Q: The target is the 39S ribosomal protein L53, mitochondrial-like, from Veneridae.

Target sequence: MPALRPKYFSDGVKVGMLLKKLHIRPVAKIQYTFDPFTENVASIRSVINCLNTKSVLSSSVALSKINVQSDRCEPKIDVEFSDGHKLIFKTEHLKASEILEKLLFYCNQKDTTQPEADVALTKMSGKPKGKKKK

Starting minibinder sequence: GLRERFRRLARYRRNNPKAPDIFIDAIRIVARLRRQGFPAELNVRLSPKIAEELREELGFESDEELQEFFQELANQ

A model of the two together, with the target as the first chain:
């Protein structure tokens, strides 16, 4: 039987698959810092474009700060979660998909520490009343 | 006016193949987010050499005018 998933996807395909799941609900502030005159900003540019959309931000309270500098600074993303946890991505040697995947992991972890009643066990019983609203 | 200055910035970008797309994108993204009601901030800090090049290209005499221009664009 062949492998259940392909061995390689391009970074663009990986990002595309992540877009369907992206959220930053537990994020209070996200700050992007980069020098646009350097060669090492492709990943941070892609992440900025993926996260700063109406679909992602509509469920979010996050403040987006974009710091444009020309001091040849290393590109980075500083994420501050509502619980006070802070996460820093030094994006120069990271692919956009790696950044988004890790960020989504932490967002899901913090988003799902709530009720287990929202787990599939309760949904196996049929028509949850709260799910009928649009 | 602001529209004329923005057209000069767009021309500068077209005529300079190393002009950074991400800088213009950052300004446009912040402006769009603010129009859509999302909290967003833009901070621009340029070295004296690059600030001078942009002032001359855009027709400004001071760094204050240049900074006001970027913030006005981000408020459109």

A: Every structure and binding outcome here comes from computation rather than experimental measurement.

Q: The first round edits the binder with Ile22Ala + Phe23Met + Gln36Glu. Is it tighter or looser than the start?

A: Neither; predicted binding is about the same, so the starting design stays. In binder helix 2, Ala22 keeps target Pro36 and Arg45 but gives up Phe34 and Val41. Binder Met23 covers target Pro36 and Val68 as phenylalanine does, and binder position 36 only grazes target Lys54 either way.

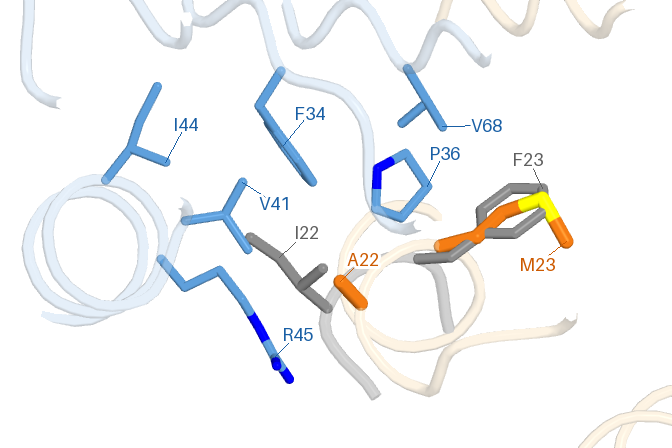
Ile22Ala + Phe23Met near target Phe34, Pro36, Arg45 and Val68, with old side chains gray, new ones orange and target residues blue. Here and below, any dashes link polar atoms that lie close in one sampled model; only those that persist from model to model count as bonds in the text.

Q: Where does Phe23Val + Phe38Ala belong: stronger, weaker or no change?

A: Far weaker, by prediction. Binder Val23 retains target Pro36 but misses Val68. In the binder's loop, Phe38 rests against target Lys54, Leu57 and Ser58, whereas alanine finds no lasting partner. Shrinking both rings probably sacrifices too much buried surface.

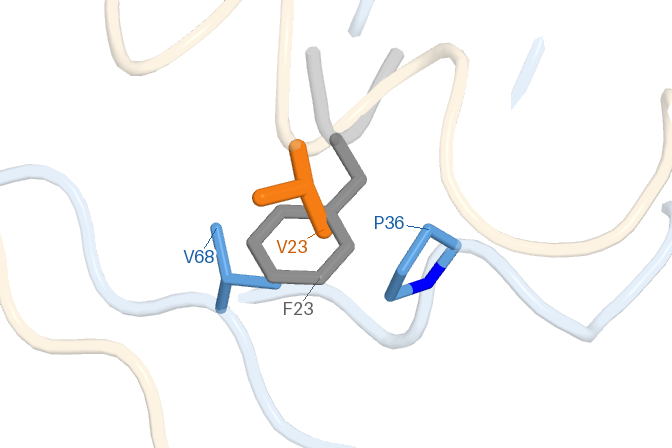
Phe23Val with target Pro36 and Val68.

Q: Is Ala40Gly + Glu41Ile + Leu42Phe likely to gain or lose affinity?

A: It is predicted to lose a great deal. In the original strand, binder Glu41 makes backbone hydrogen bonds with target Ser64 and Ile66 and a salt bridge with Lys65, while its neighbors touch only lightly. The variant cannot be placed reliably, so its contacts are unknown. Flexible glycine and the missing charge may undermine the pairing.

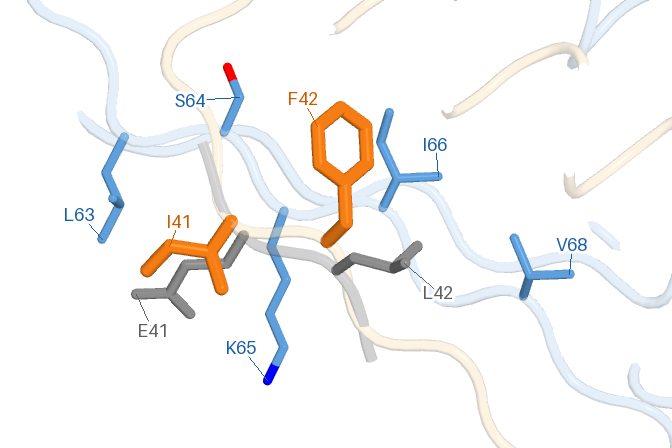
Glu41Ile + Leu42Phe with target Leu63, Ser64, Lys65 and Ile66.

Q: Could Phe23Val + Val44Leu weaken the interaction?

A: Yes, it is expected to. Leu44 on the binder strand sits more fully against target Val68, but binder Val23 again falls short of that residue. Binder Ile22 also loses target Val41, and binder Ala26 loses target Ile66. Extra bulk on the strand apparently cannot replace the helix's contacts.

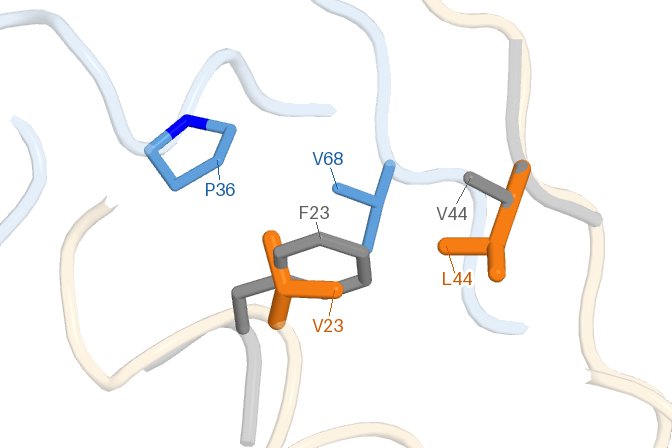
Phe23Val + Val44Leu with target Pro36 and Val68.

Q: Claim: Ile22Met + Phe23Trp + Pro39Thr beats the best design so far. Agree or disagree?

A: Disagree; modelled binding is far worse. Binder Met22 and Trp23 both leave target Pro36, with the tryptophan meeting Phe37 instead. Binder Thr39, just before the strand, keeps target Leu63 but lacks proline's backbone hydrogen bond to Ser64. Any of these could contribute.

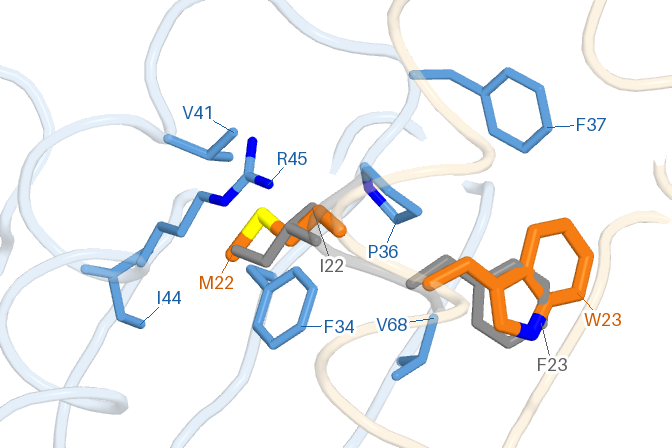
Ile22Met + Phe23Trp with target Phe34, Pro36, Phe37 and Val68.

Q: Does Ile22Phe + Phe38His + Leu42Phe give a tighter or a looser binder?

A: Neither; computed affinity roughly matches the start. Binder Phe22 reaches further, to target Ile44 and Ile48, and binder Phe42 settles on target Ile66 as binder Ala26 loses it. Binder His38 leaves target Lys54 and Ser58, touches Ser60 and keeps Leu57, hydrogen-bonding to its backbone. Gains and losses may cancel.

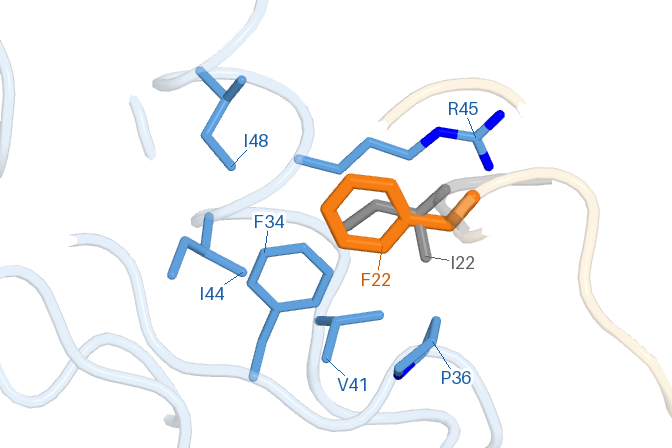
Ile22Phe with target Phe34, Val41, Ile44 and Ile48.

Q: Sort Ile22Gly + Phe23Met + Arg45Lys: stronger, weaker or unchanged?

A: Stronger in the prediction, making it the best design so far. The contacts do not explain why. Binder Gly22 only skims the target's Phe34, Pro36 and Arg45, and binder Met23 holds target Val68 without Pro36. Binder Lys45 preserves the strand's backbone bonds to target Val68 and Ser70.

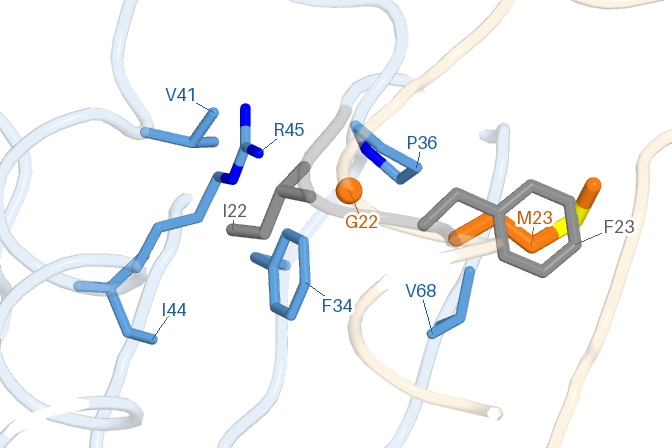
Ile22Gly + Phe23Met with target Phe34, Pro36, Arg45 and Val68.

Q: Could adding Met23Glu + Ile29Arg to that design weaken it?

A: Yes, predicted binding falls sharply. Binder Glu23 scarcely reaches target Val68, and binder Arg29 trades target Asn52 for glancing contact with Arg45 and Asn49. The same helix also loses target Ile66 and Leu57. Charges probably suit this largely nonpolar face poorly.

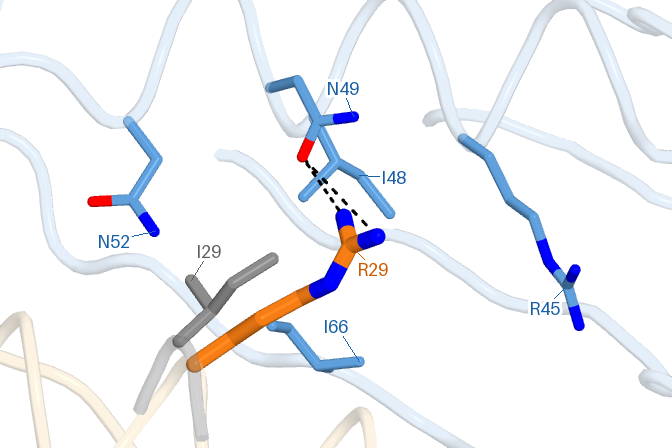
Ile29Arg with target Arg45, Asn49 and Asn52.

Q: Assess Leu33Pro + Ala40Ser + Glu41Asp: affinity gained or lost?

A: A large loss is predicted. Beforehand, binder Leu33 lies against target Asn52 and Leu57, and binder Glu41 pairs with the target strand; afterward, no dependable bound arrangement emerges. Proline may disrupt helix 2, and aspartate generally suits strands poorly, but neither effect is separated from Ala40Ser.

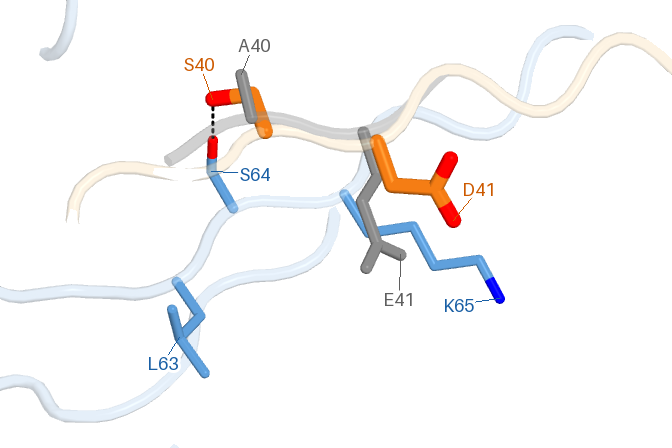
Glu41Asp + Ala40Ser with target Leu63, Ser64 and Lys65.

Q: Suppose I claim Gly22Ala + Asp25Leu + Ala40Leu improves binding. Do you agree?

A: No, it is computed to bind far worse. Binder Leu25 still touches target Arg45 but cannot make aspartate's salt bridge. Binder Ala22 fills in against target Phe34 and Pro36, and binder Leu40 reaches target Asn52, yet binder Pro39 comes away from target Leu63 and Ser64. The added nonpolar contact seems not to repay those losses.

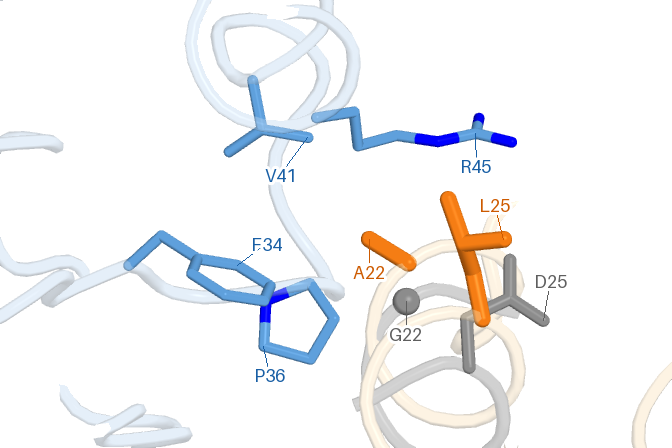
Gly22Ala + Asp25Leu with target Phe34, Pro36 and Arg45.

Q: Is Pro17Ala + Ser47Thr tighter or looser than the best design so far?

A: Tighter, as modelled, and both edits carry forward. Binder Thr47, just past the strand, keeps serine's hydrogen bonds to target Ser70 and adds contact with Asp71. Binder Ala17 has no stable partner, but binder Tyr12 and Arg14 now meet target Phe37. Removing the loop proline may let them approach.

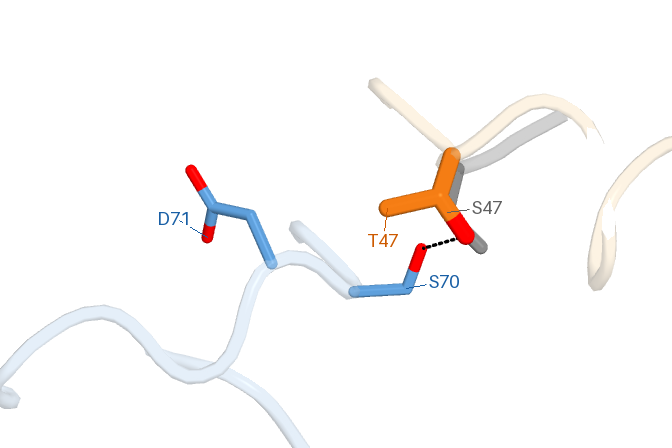
Ser47Thr with target Ser70 and Asp71.

Q: Which bin takes Pro39Ser + Leu42Gly + Asn43Phe: stronger, weaker or no change?

A: Much weaker, the prediction says. Binder positions 39 and 43 keep their backbone bonds, but Phe43 lacks asparagine's contact with target Asn67, and binder Tyr12 and Arg14 leave target Phe37. Binder Gly42 merely brushes target Ile66. Losing proline and adding glycine may make the strand too flexible.

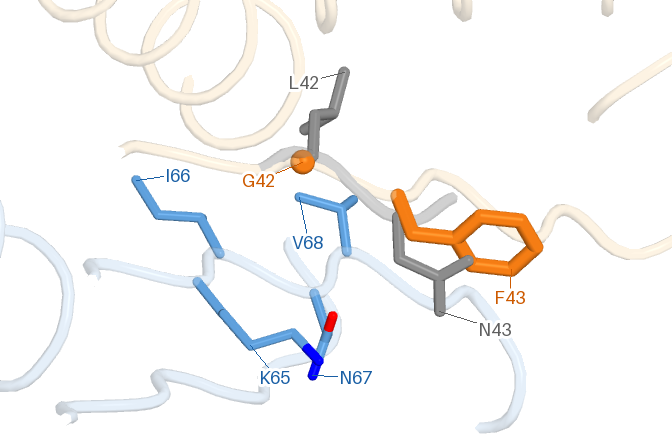
Asn43Phe + Leu42Gly with target Ile66, Asn67 and Val68.

Q: Should Leu33Met + Val44Leu + Ile50His gain or lose affinity?

A: It is expected to lose heavily, though the edited sites do not show why. Binder Met33 keeps target Asn52 and Leu57, binder Leu44 leans on target Val68, and His50 in binder helix 3 adds a hydrogen bond to target Ser70. The cost may be indirect: binder Tyr12 and Arg14 lose target Phe37, and binder Ile29 loses target Asn52.

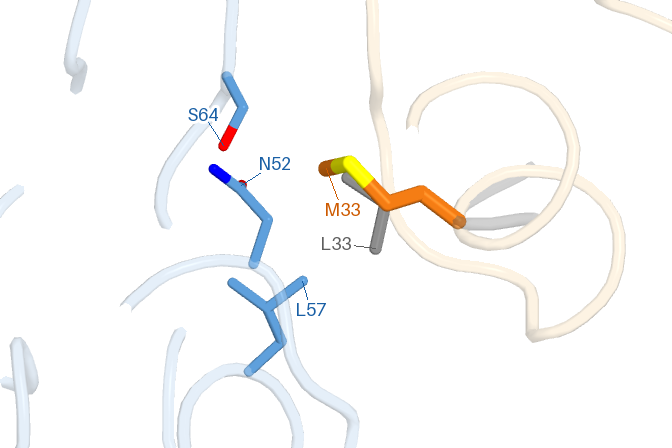
Leu33Met with target Asn52, Leu57 and Ser64.

Q: Might Met23Phe + Phe38Asn + Lys45Asn weaken the interaction?

A: Yes, modelled binding weakens. Binder Phe23 swaps target Phe37 for Pro36, and binder Asn45 adds a hydrogen bond to target Gln69. Binder Asn38, however, hardly reaches target Leu57 and leaves Lys54 and Ser58. Losing the ring's coverage is a plausible cause.

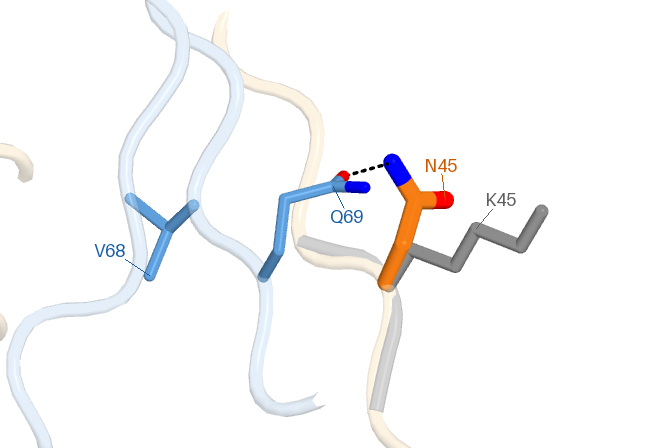
Lys45Asn with target Val68 and Gln69.

Q: Claim: Asp21Leu + Lys45Arg + Ile50Ala makes a better binder. Agree?

A: Disagree; it is predicted to bind worse. Binder position 21 stays at the fringe of target Arg45, while the binder's own Arg45 gains a hydrogen bond to target Gln69. Binder Ala50 no longer reaches target Phe37, and binder Thr47 drops a hydrogen bond to target Ser70, which probably outweighs that gain.

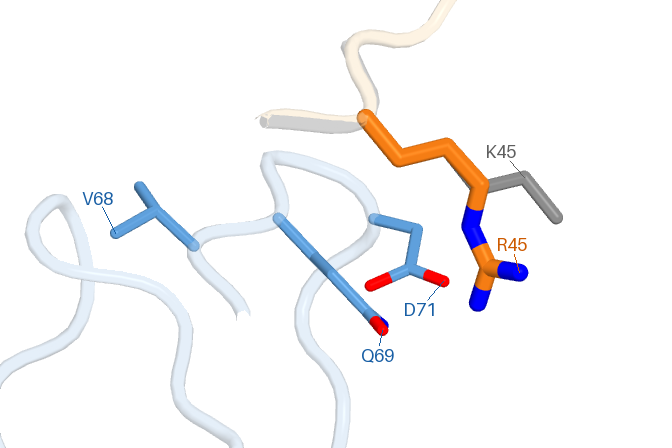
Lys45Arg with target Val68, Gln69 and Asp71.

Q: This round brings Arg13Met + Gln36Glu + Phe38Tyr. Tighter or looser?

A: Tighter by prediction, so it becomes the best design so far. Unlike arginine, Met13 in binder helix 1 nestles against target Pro36 and Phe37. Binder Ala17 and Lys18 join it on target Phe37, with the lysine's backbone bonding to target Pro36. Binder Tyr38 keeps target Leu57 and Ser58 but not Lys54, and binder Glu36 remains peripheral. Enclosing the target's nonpolar loop may be the benefit, though no edit is isolated.

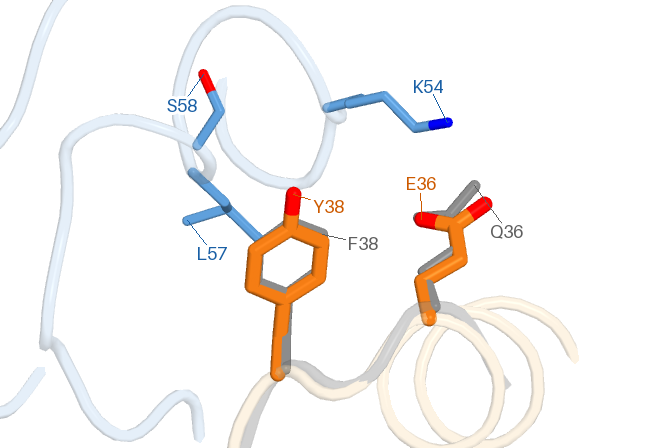
Phe38Tyr + Gln36Glu with target Lys54, Leu57 and Ser58.

Q: How would you sort Tyr38Arg + Lys45Arg: stronger, weaker or no change?

A: No real change is predicted, so neither edit is kept. Binder Arg38 loses target Ser58 but lies along Leu57 and bonds to its backbone, while binder Leu33 slips off that leucine. Binder Arg45 again bonds to target Gln69. A ring at binder position 38 seems dispensable.

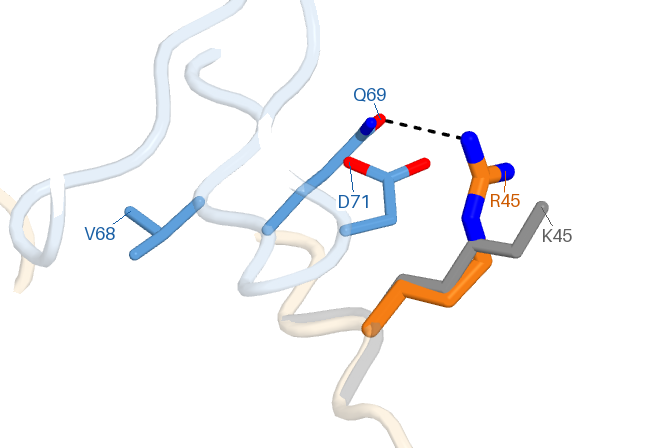
Lys45Arg with target Val68, Gln69 and Asp71.

Q: Is a gain or a loss likelier with Ala17Leu + Pro39Val?

A: A loss of affinity is predicted. Binder Leu17 still touches target Phe37, and binder Val39 keeps target Leu63 and Ser64. Binder Lys18, though, loses its backbone bond to target Pro36 and its contact with Phe37 and Thr38. The larger leucine may displace that loop, or proline's rigidity may be missed.

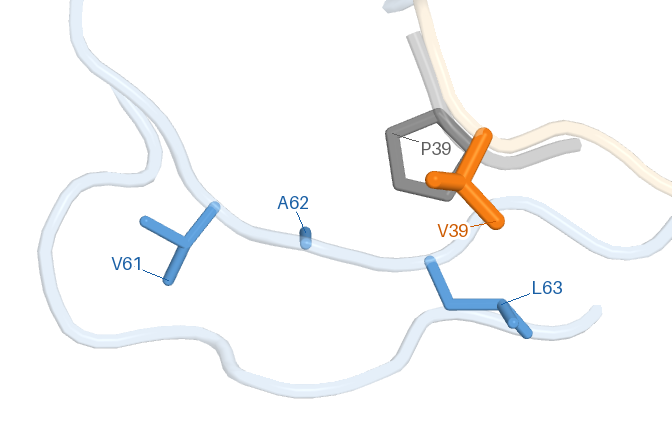
Pro39Val with target Val61, Ala62 and Leu63.

Q: Could Asp21Asn + Leu33Asp weaken binding?

A: Unlikely; computed binding stays similar, and the best design so far stands. Binder Asn21, like aspartate, only grazes target Arg45. Binder Asp33 loses target Asn52 but keeps Leu57, suggesting that this helix position need not be hydrophobic.

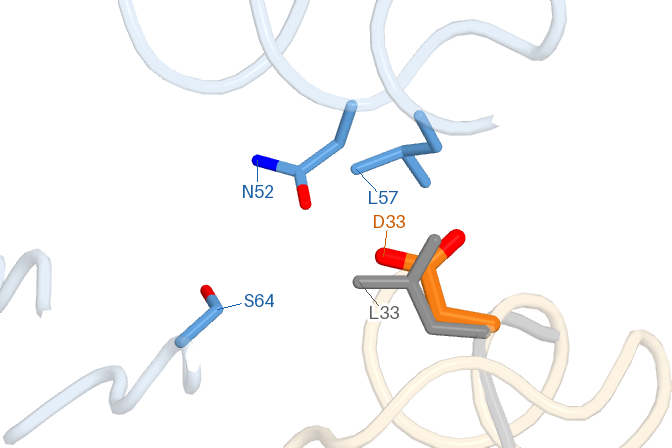
Leu33Asp with target Asn52, Leu57 and Ser64.

Q: Which design is best overall?

A: The one carrying Arg13Met + Pro17Ala + Ile22Gly + Phe23Met + Gln36Glu + Phe38Tyr + Arg45Lys + Ser47Thr. It is predicted to bind far better than the start, with a confidently modelled interface.

Its sequence: GLRERFRRLARYMRNNAKAPDGMIDAIRIVARLRREGYPAELNVKLTPKIAEELREELGFESDEELQEFFQELANQ

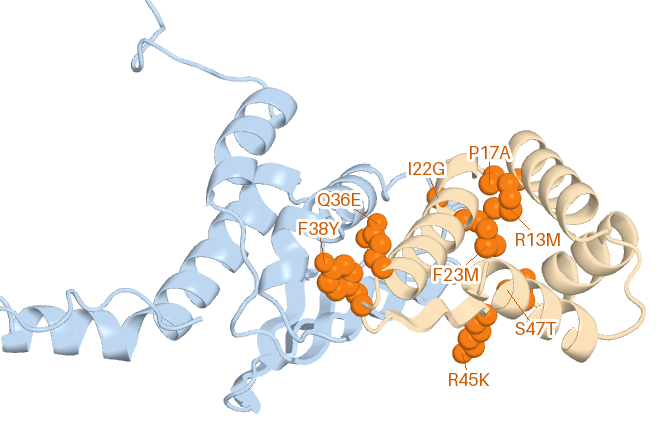
The whole final complex, with the target pale blue, the binder pale orange and side chains that differ from the start as orange spheres.

Q: What does this target want from a binder?

A: The predictions favor a binder strand whose Glu41, Asn43 and Lys45 pair through their backbones with target Ser64, Ile66, Val68 and Ser70. Rigid Pro39 leads into that binder strand, and hydrogen-bonding Thr47 follows it.

They also favor nonpolar cover for target Pro36 and Phe37, supplied by binder Tyr12, Met13, Ala17 and Ile50. Binder Lys18 and Ala19 add backbone bonds to target Pro36, and the lysine forms a salt bridge with target Glu39.

Along binder helix 2, hydrophobic Met23 meets target Val68, binder Ala26 and Val30 meet target Ile66, and binder Ile29 and Arg32 meet target Asn52. Acidic binder Asp25 complements target Arg45. Binder position 38 suits a side chain large enough to cover target Leu57, whereas binder position 22 needs no bulk.

Because edits always come in groups, the warnings are inferences. The predictions disfavor binders with charges at 23 and 29, valine at 23, leucine at 25 or 44, small residues at 38, a replaced Pro39 or Ile50, proline in helix 2, or glycine in the strand.